Substitutions in a minibinder against a retroviral aspartyl protease

The target is a retroviral aspartyl protease from the TACK group, or possibly one domain of it.

Target sequence: MGVFRVKAKVWNPRDRDKAVVVELLVDTGATYTVLPTSLLKSLNVEPIRMVKLRLADNRVIERPLGEVGIEIIDRYVSATPVVFGEEGVYLLGAVTMGSLLLSLCPYSLAFSSIAL

Starting binder: DEKRRLRMFNRKVKKLRRIAKKLMKKSPDEANELLELIQFNENKYQTGEFQFRKDMLNLNFQMMVFGAILKQ

Backbone model:
Amino acid sequence: MGVFRVKAKVWNPRDRDKAVVVELLVDTGATYTVLPTSLLKSLNVEPIRMVKLRLADNRVIERPLGEVGIEIIDRYVSATPVVFGEEGVYLLGAVTMGSLLLSLCPYSLAFSSIAL
Amino acid sequence: DEKRRLRMFNRKVKKLRRIAKKLMKKSPDEANELLELIQFNENKYQTGEFQFRKDMLNLNFQMMVFGAILKQ
């Protein structure tokens, strides 16, 4: 199947002492990473602005956007945009994937030169 | 152009297959998952459904993930 999931550690950029591990669906069709609103509130993540999202049925909705730190395997970014989504929605979006590919890790520098 | 994109795709698939071959010895479930990813994207390319930037981003990201698993 073409559906892939990865485990990610997620935290509030302003409070790194507590993190949660979630499983995300890899979705390059999603611009932003999406996490359930209840999860983001439990991490005390606050929205910084609203964004417009186009749904598969061409409806446009607005959702709050905030930031989280995220780590997958040996790569992390201290802050990546995240949409306050519906319950049960766990998506890894293109912006976050791109940021993780460019993140600095001694063993990952050669990977970036190969990919791009 | 389309010839350059095809070369980039073929090189990426070759690297992913090499990772899967190395994984098969110690992580066969993960190796099989990677082989399924490769087959899915080869089919997508053949049918004209491969969205070069979006699908190459996915392949690059999955190469990072499986490459890290191989090094563990």
């Amino acid at each position: 199947m073409g559906v892939f999931r990865v485990k990610a550690k997620v935290w509030n950029p302003r409070d790194r002492d507590k993190a949660v591990v979630v499983e995300l669906l890899v979705d390059t069709g999603a611009t932003y990473t999406v996490l359930p609103t209840s999860l983001l509130k439990s991490l005390n993540v606050e929205p910084i602005r609203m964004v417009k999202l186009r749904l598969a049925d061409n409806r446009v909705i607005e959702r709050p956007l905030g930031e989280v730190g995220i780590e997958i395997i040996d790569r992390y970014v201290s802050a990546t945009p995240v949409v306050f989504g519906e319950e049960g929605v766990y998506l890894l979006g293109a912006v976050t994937m791109g940021s993780l590919l460019l993140s600095l890790c001694p063993y990952s520098l050669a990977f970036s030169s190969i990919a791009l | 152009d389309e010839k350059r994109r095809l070369r980039m795709f073929n090189r990426k698939v070759k690297k992913l297959r090499r990772i899967a071959k190395k994984l098969m010895k110690k992580s066969p479930d993960e190796a099989n998952e990677l082989l399924e990813l490769i087959q899915f994207n080869e089919n997508k390319y053949q049918t004209g459904e491969f969205q070069f930037r979006k699908d190459m981003l996915n392949l690059n990201f999955q190469m990072m993930v499986f490459g890290a698993i191989l090094k563990q």

All structures and binding effects here are computed estimates, which only experiments could confirm.

The first step is F61→P. In the binder's third helix, F61 rests against the target's hydrophobic I72, L92, M97 and L100. The variant ranks far lower than the starting design. No reliable binding position emerges, probably because proline both removes the ring and disrupts the helix.

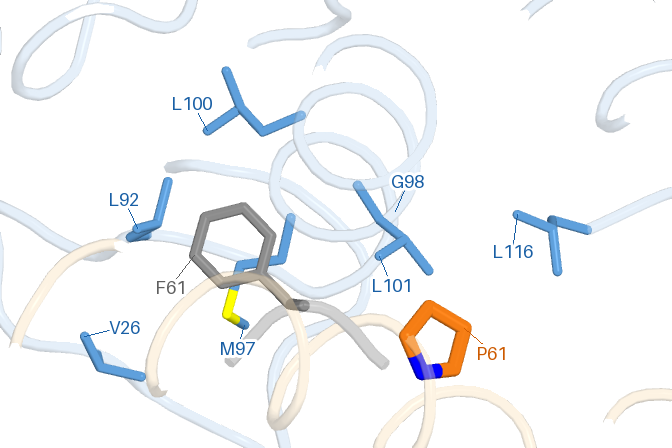
F61→P, with the old side chain in gray, the new one in orange, and target residues including L92, M97 and L100 in blue. Here and below, any dashes link polar atoms that lie close in one sampled model; the discussion ignores those that don't recur across predictions.

K15→S changes a first-helix lysine that has no lasting contact with the target. Predicted affinity is about the same, so K15 stays. Serine also makes no lasting contact, suggesting that this position matters little, although binder L57 loses touch with target M97.

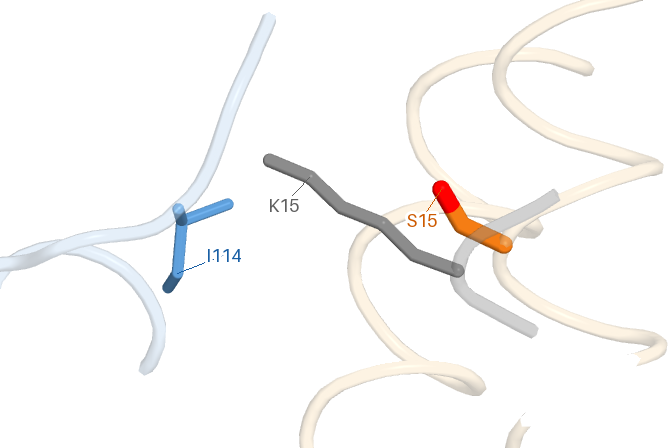
K15→S, shown with target I114.

L57→K replaces a third-helix leucine that lies against the target's T28, A94 and M97. The result is a far poorer predicted binder. It cannot be placed with confidence, and a flexible, charged side chain is probably a poor match for this largely nonpolar patch.

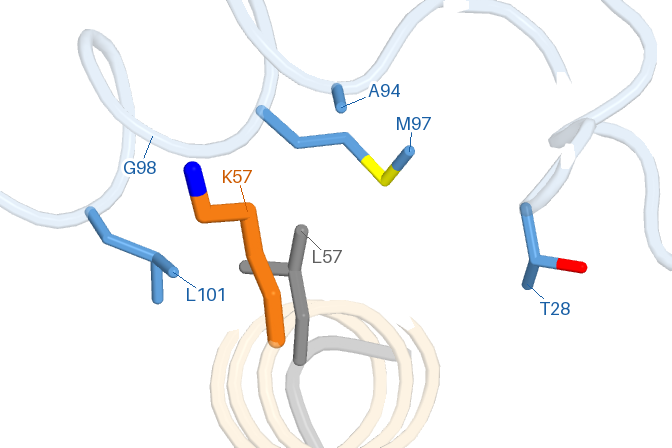
L57→K, with target T28, A94 and M97.

F61→R exchanges the ring that meets target I72, L92, M97 and L100 for arginine. Predicted affinity is far lower. The docking becomes uncertain, plausibly because these hydrophobic residues offer nothing to offset a buried charge.

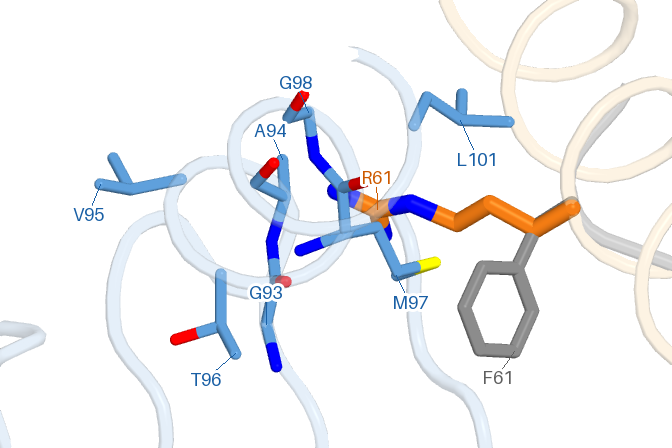
F61→R laid onto the earlier design's pose, with target A94, M97 and L101.

In the second helix, E36→M alters a glutamate that only grazes target M1. The variant ranks about level, and E36 is retained. Methionine finds no stable contact, so its added hydrophobic surface seems to go unused.

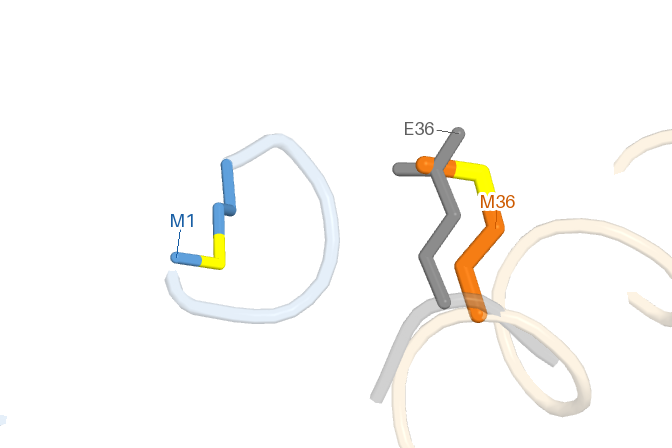
E36→M, with target M1.

L57→A shortens the side chain that touches target T28, A94 and M97. This design ranks far lower. It has no well-defined placement, and a lone methyl group likely cannot cover the surface that leucine does.

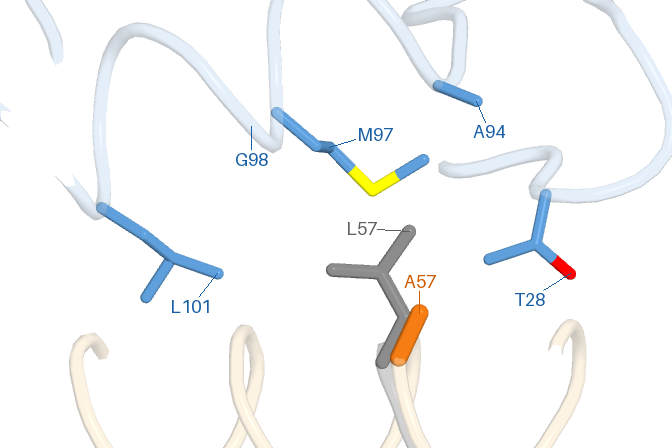
L57→A, with target T28, A94 and M97.

L57→Q puts an amide in place of the same leucine, beside target T28, A94 and M97. Predicted affinity is lower, though the drop is smaller than with lysine or alanine. Placement is again uncertain. Glutamine may supply some of leucine's bulk without its nonpolar fit. The starting sequence remains the best design so far.

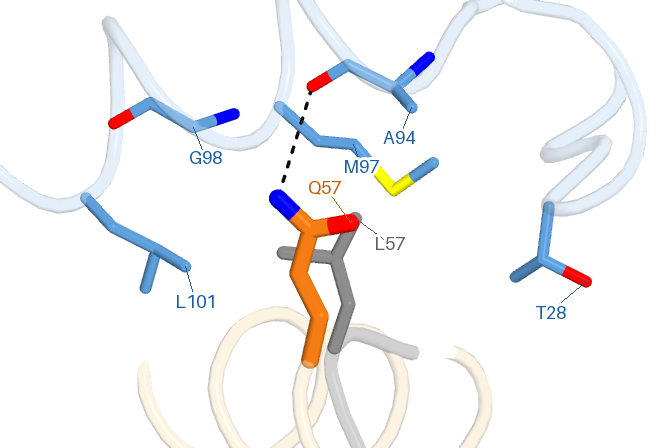
L57→Q, with target T28, A94 and M97.

Q62→L changes a third-helix glutamine that just brushes target F4 and V26. The variant is a better predicted binder and becomes the best design so far. L62 settles against target F4, as do binder F61 and V65, while binder L37 reaches target G2. Leucine likely suits the aromatic ring better than an amide does, helping a hydrophobic cluster form around it.

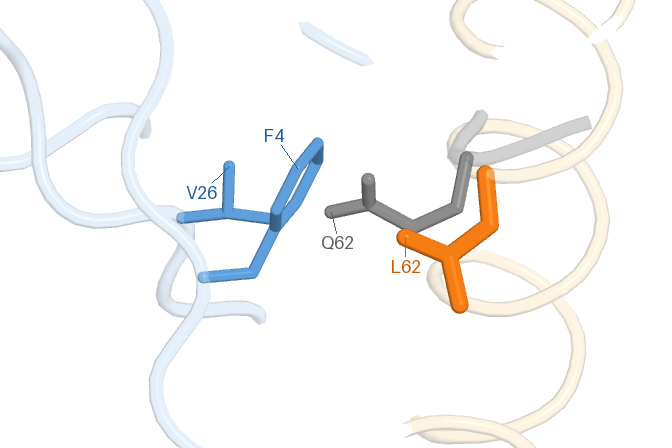
Q62→L, with target F4 and V26.

With L62 in place, M64→I replaces a third-helix methionine lying along target R75, L101 and L104. Predicted affinity is far lower. No dependable bound arrangement appears. Both side chains are hydrophobic, so shape is the likely cause: isoleucine branches next to the backbone and has less reach.

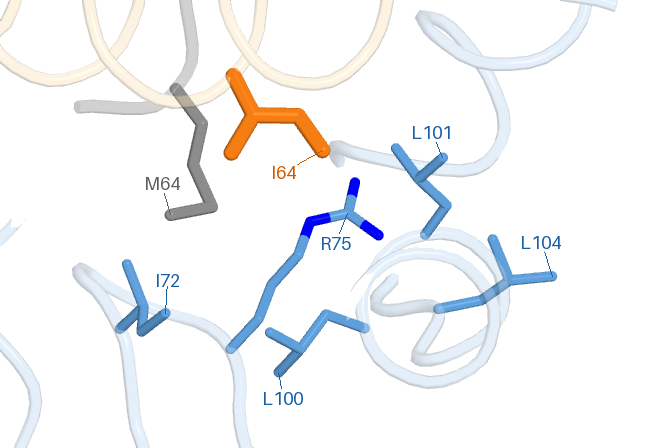
M64→I, with target R75, L101 and L104.

M64→F puts a ring where methionine meets target R75, L101 and L104. The ranking is essentially unchanged, so M64 stays. F64 touches target I72, I73, R75 and L101. Binder F61 trades target F4 for L101, and binder N60 loses target L101. The site seems to accept a large hydrophobic group, with gains and losses roughly cancelling.

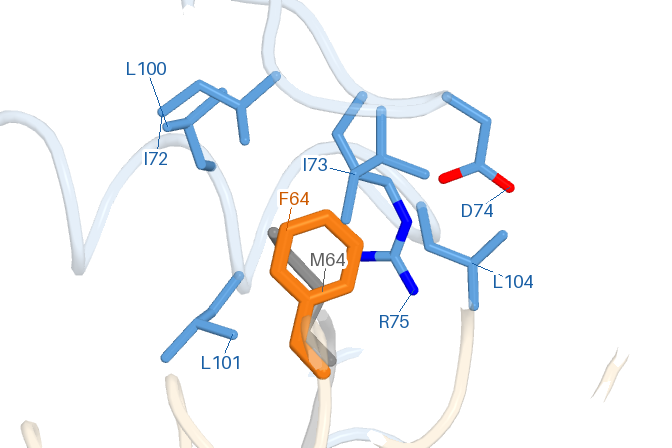
M64→F, with target I72, I73, R75 and L101.

L37→Q changes a second-helix leucine that sits against target G2 and F4. The variant ranks higher and is carried forward. Q37 still touches target G2 and forms hydrogen bonds with the backbone of target G2 and V3. Elsewhere, binder E33 meets target F4, and binder N58 touches target M1 and hydrogen-bonds to target T28. The target's N-terminal loop probably offers free backbone groups, which an amide can pair with and leucine cannot.

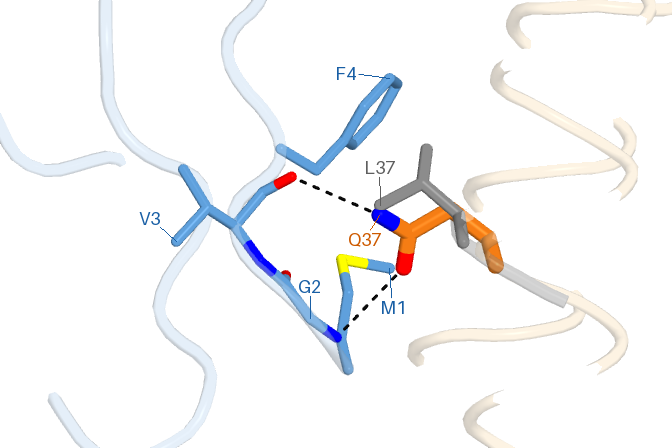
L37→Q, with target M1, G2, V3 and F4.

On the design carrying Q37 and L62, F66→Y adds a hydroxyl to a third-helix ring that contacts target F4. This is a poorer predicted binder. Y66 keeps that contact, but binder E33 loses target F4, binder Q37 loses its hydrogen bond to target G2, and binder N58 loses target M1. The hydroxyl may shift how the binder sits against the target's N-terminus.

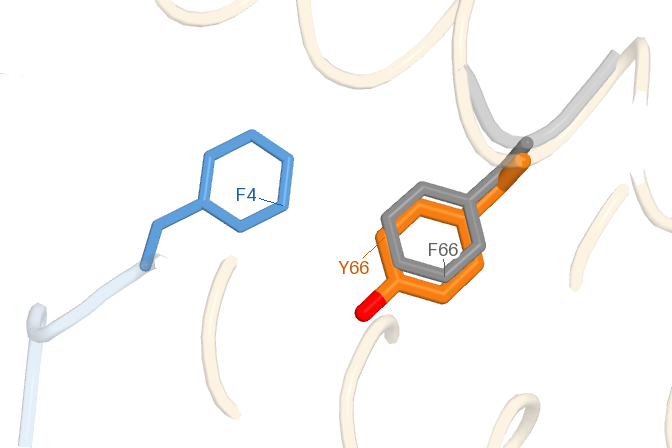
F66→Y, with target F4.

I69→L swaps isomers near the end of the third helix, where isoleucine leans on target I73. The variant ranks lower. L69 has no persistent target contact, and target L100 is now touched by binder F61 in place of M64. Isoleucine's branching probably puts its carbons where target I73 can meet them.

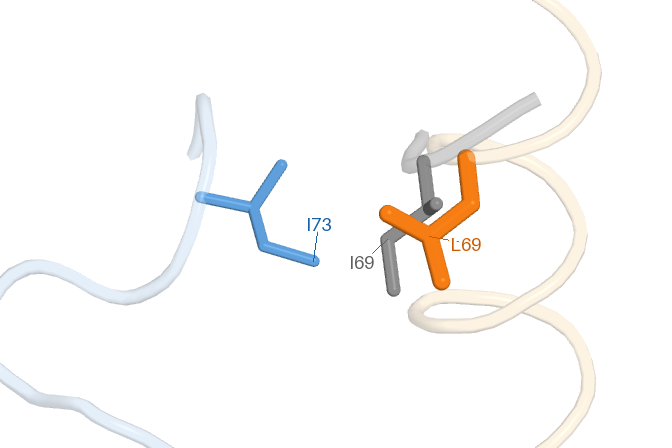
I69→L, with target I73.

F61→G removes a side chain that, in the best design so far, nestles among target F4, V26, L92 and M97. Predicted affinity is far lower. The binder has no convincing placement, likely because glycine leaves the hydrophobic pocket empty and loosens the helix.

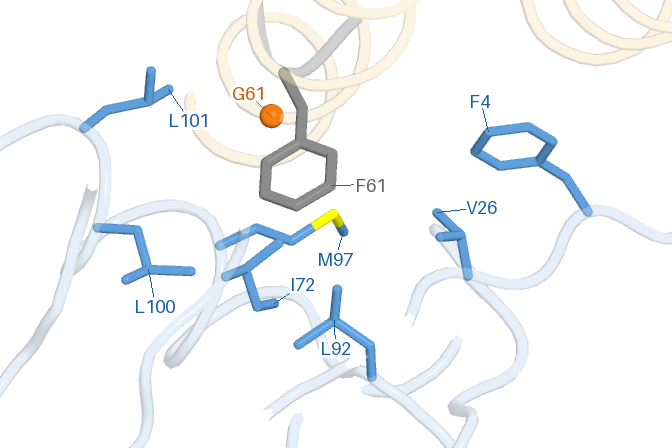
F61→G, with target F4, V26, L92 and M97.

L57→D brings a negative charge to where leucine covers target T28, A94 and M97. The design ranks lower. D57 touches target L101 instead, a contact that binder F61 also gains and binder M64 loses, while binder N58 loses its hydrogen bond to target T28. Lost nonpolar packing is again the likely cost, though the contacts do not explain why aspartate costs less than alanine did in the starting design.

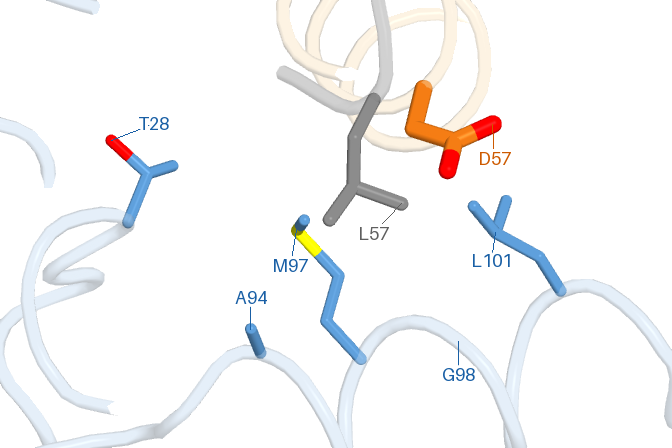
L57→D, with target T28, A94, M97 and L101.

N58→L replaces a third-helix asparagine that touches target M1 and T28 and hydrogen-bonds to the latter. Predicted affinity is higher, making this the best design so far. L58 only skims target V26 and T28, and binder K54 gains a backbone hydrogen bond with target T28. Binder Q37 loses its hold on target G2, and binder L62 loses target M1. These contacts do not clearly explain the gain. Leucine may help by favoring a helix more than asparagine does, or by being easier to shield from water.

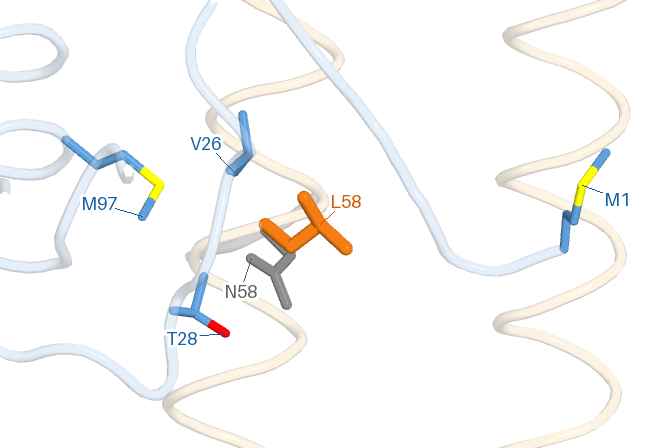
N58→L, with target M1, V26, T28 and M97.

With L58 carried forward, F61→Y adds a hydroxyl to the ring surrounded by target F4, V26, I72, L92 and M97. The variant is a far poorer predicted binder. Y61 keeps all these neighbors except I72, while binder K54 and L57 both lose their links to target T28. The pocket probably has neither room nor a polar partner for the hydroxyl.

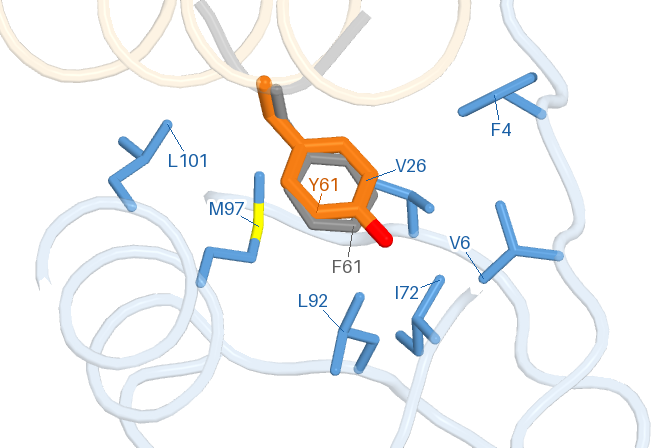
F61→Y, with target F4, V26, I72, L92 and M97.

F40→Y makes the same chemical change in the second helix, where the ring lies against target M1 and G2. Predicted affinity is about the same, and F40 stays. Y40 makes the same contacts, so its hydroxyl can presumably remain in water.

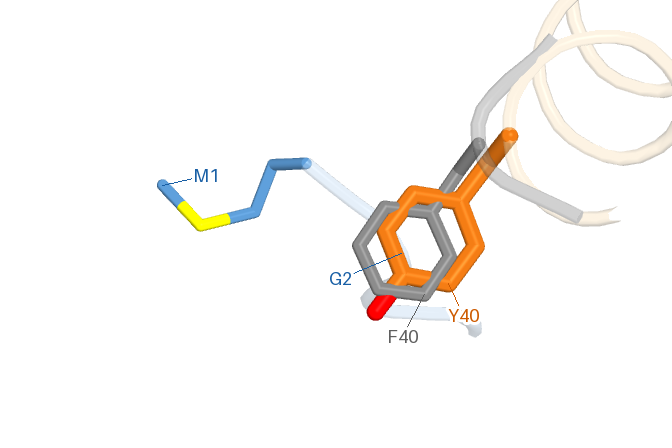
F40→Y, with target M1 and G2.

The best design overall carries L37→Q + N58→L + Q62→L. It ranks far higher than the starting design, and its interface is predicted with confidence.

Final binder: DEKRRLRMFNRKVKKLRRIAKKLMKKSPDEANELLEQIQFNENKYQTGEFQFRKDMLLLNFLMMVFGAILKQ

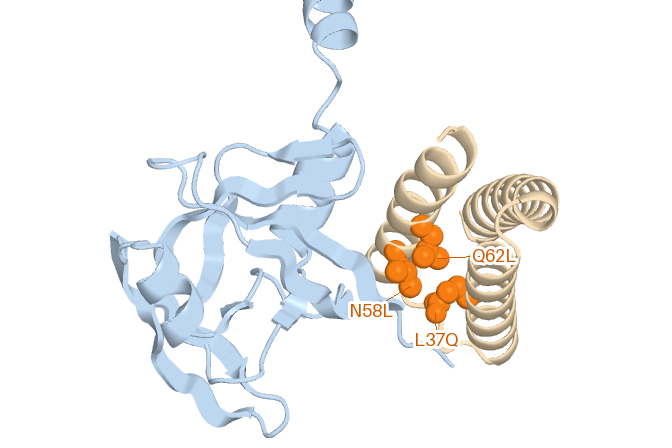
The final complex, with the target in pale blue, the binder in pale orange, and side chains that differ from the start as orange spheres.

The predictions favor a binder whose third helix lays well-fitted hydrophobic side chains along this target. Binder position 61 needs phenylalanine for the pocket formed by target F4, V26, I72, L92 and M97, and position 57 does best with leucine against target T28, A94 and M97. Leucine is also preferred to the starting amides at 62, beside target F4, and at 58. Position 64 takes methionine or phenylalanine near target R75 and L101, and position 69 favors isoleucine against target I73. In the second helix, the predictions favor glutamine at 37 to hydrogen-bond with the target's N-terminal backbone, and accept either phenylalanine or tyrosine at 40.

They disfavor proline, glycine or arginine at binder position 61, and small, polar or charged replacements at 57. Even conservative substitutions need care, since tyrosine at 61 or 66, isoleucine at 64 and leucine at 69 all lower predicted affinity.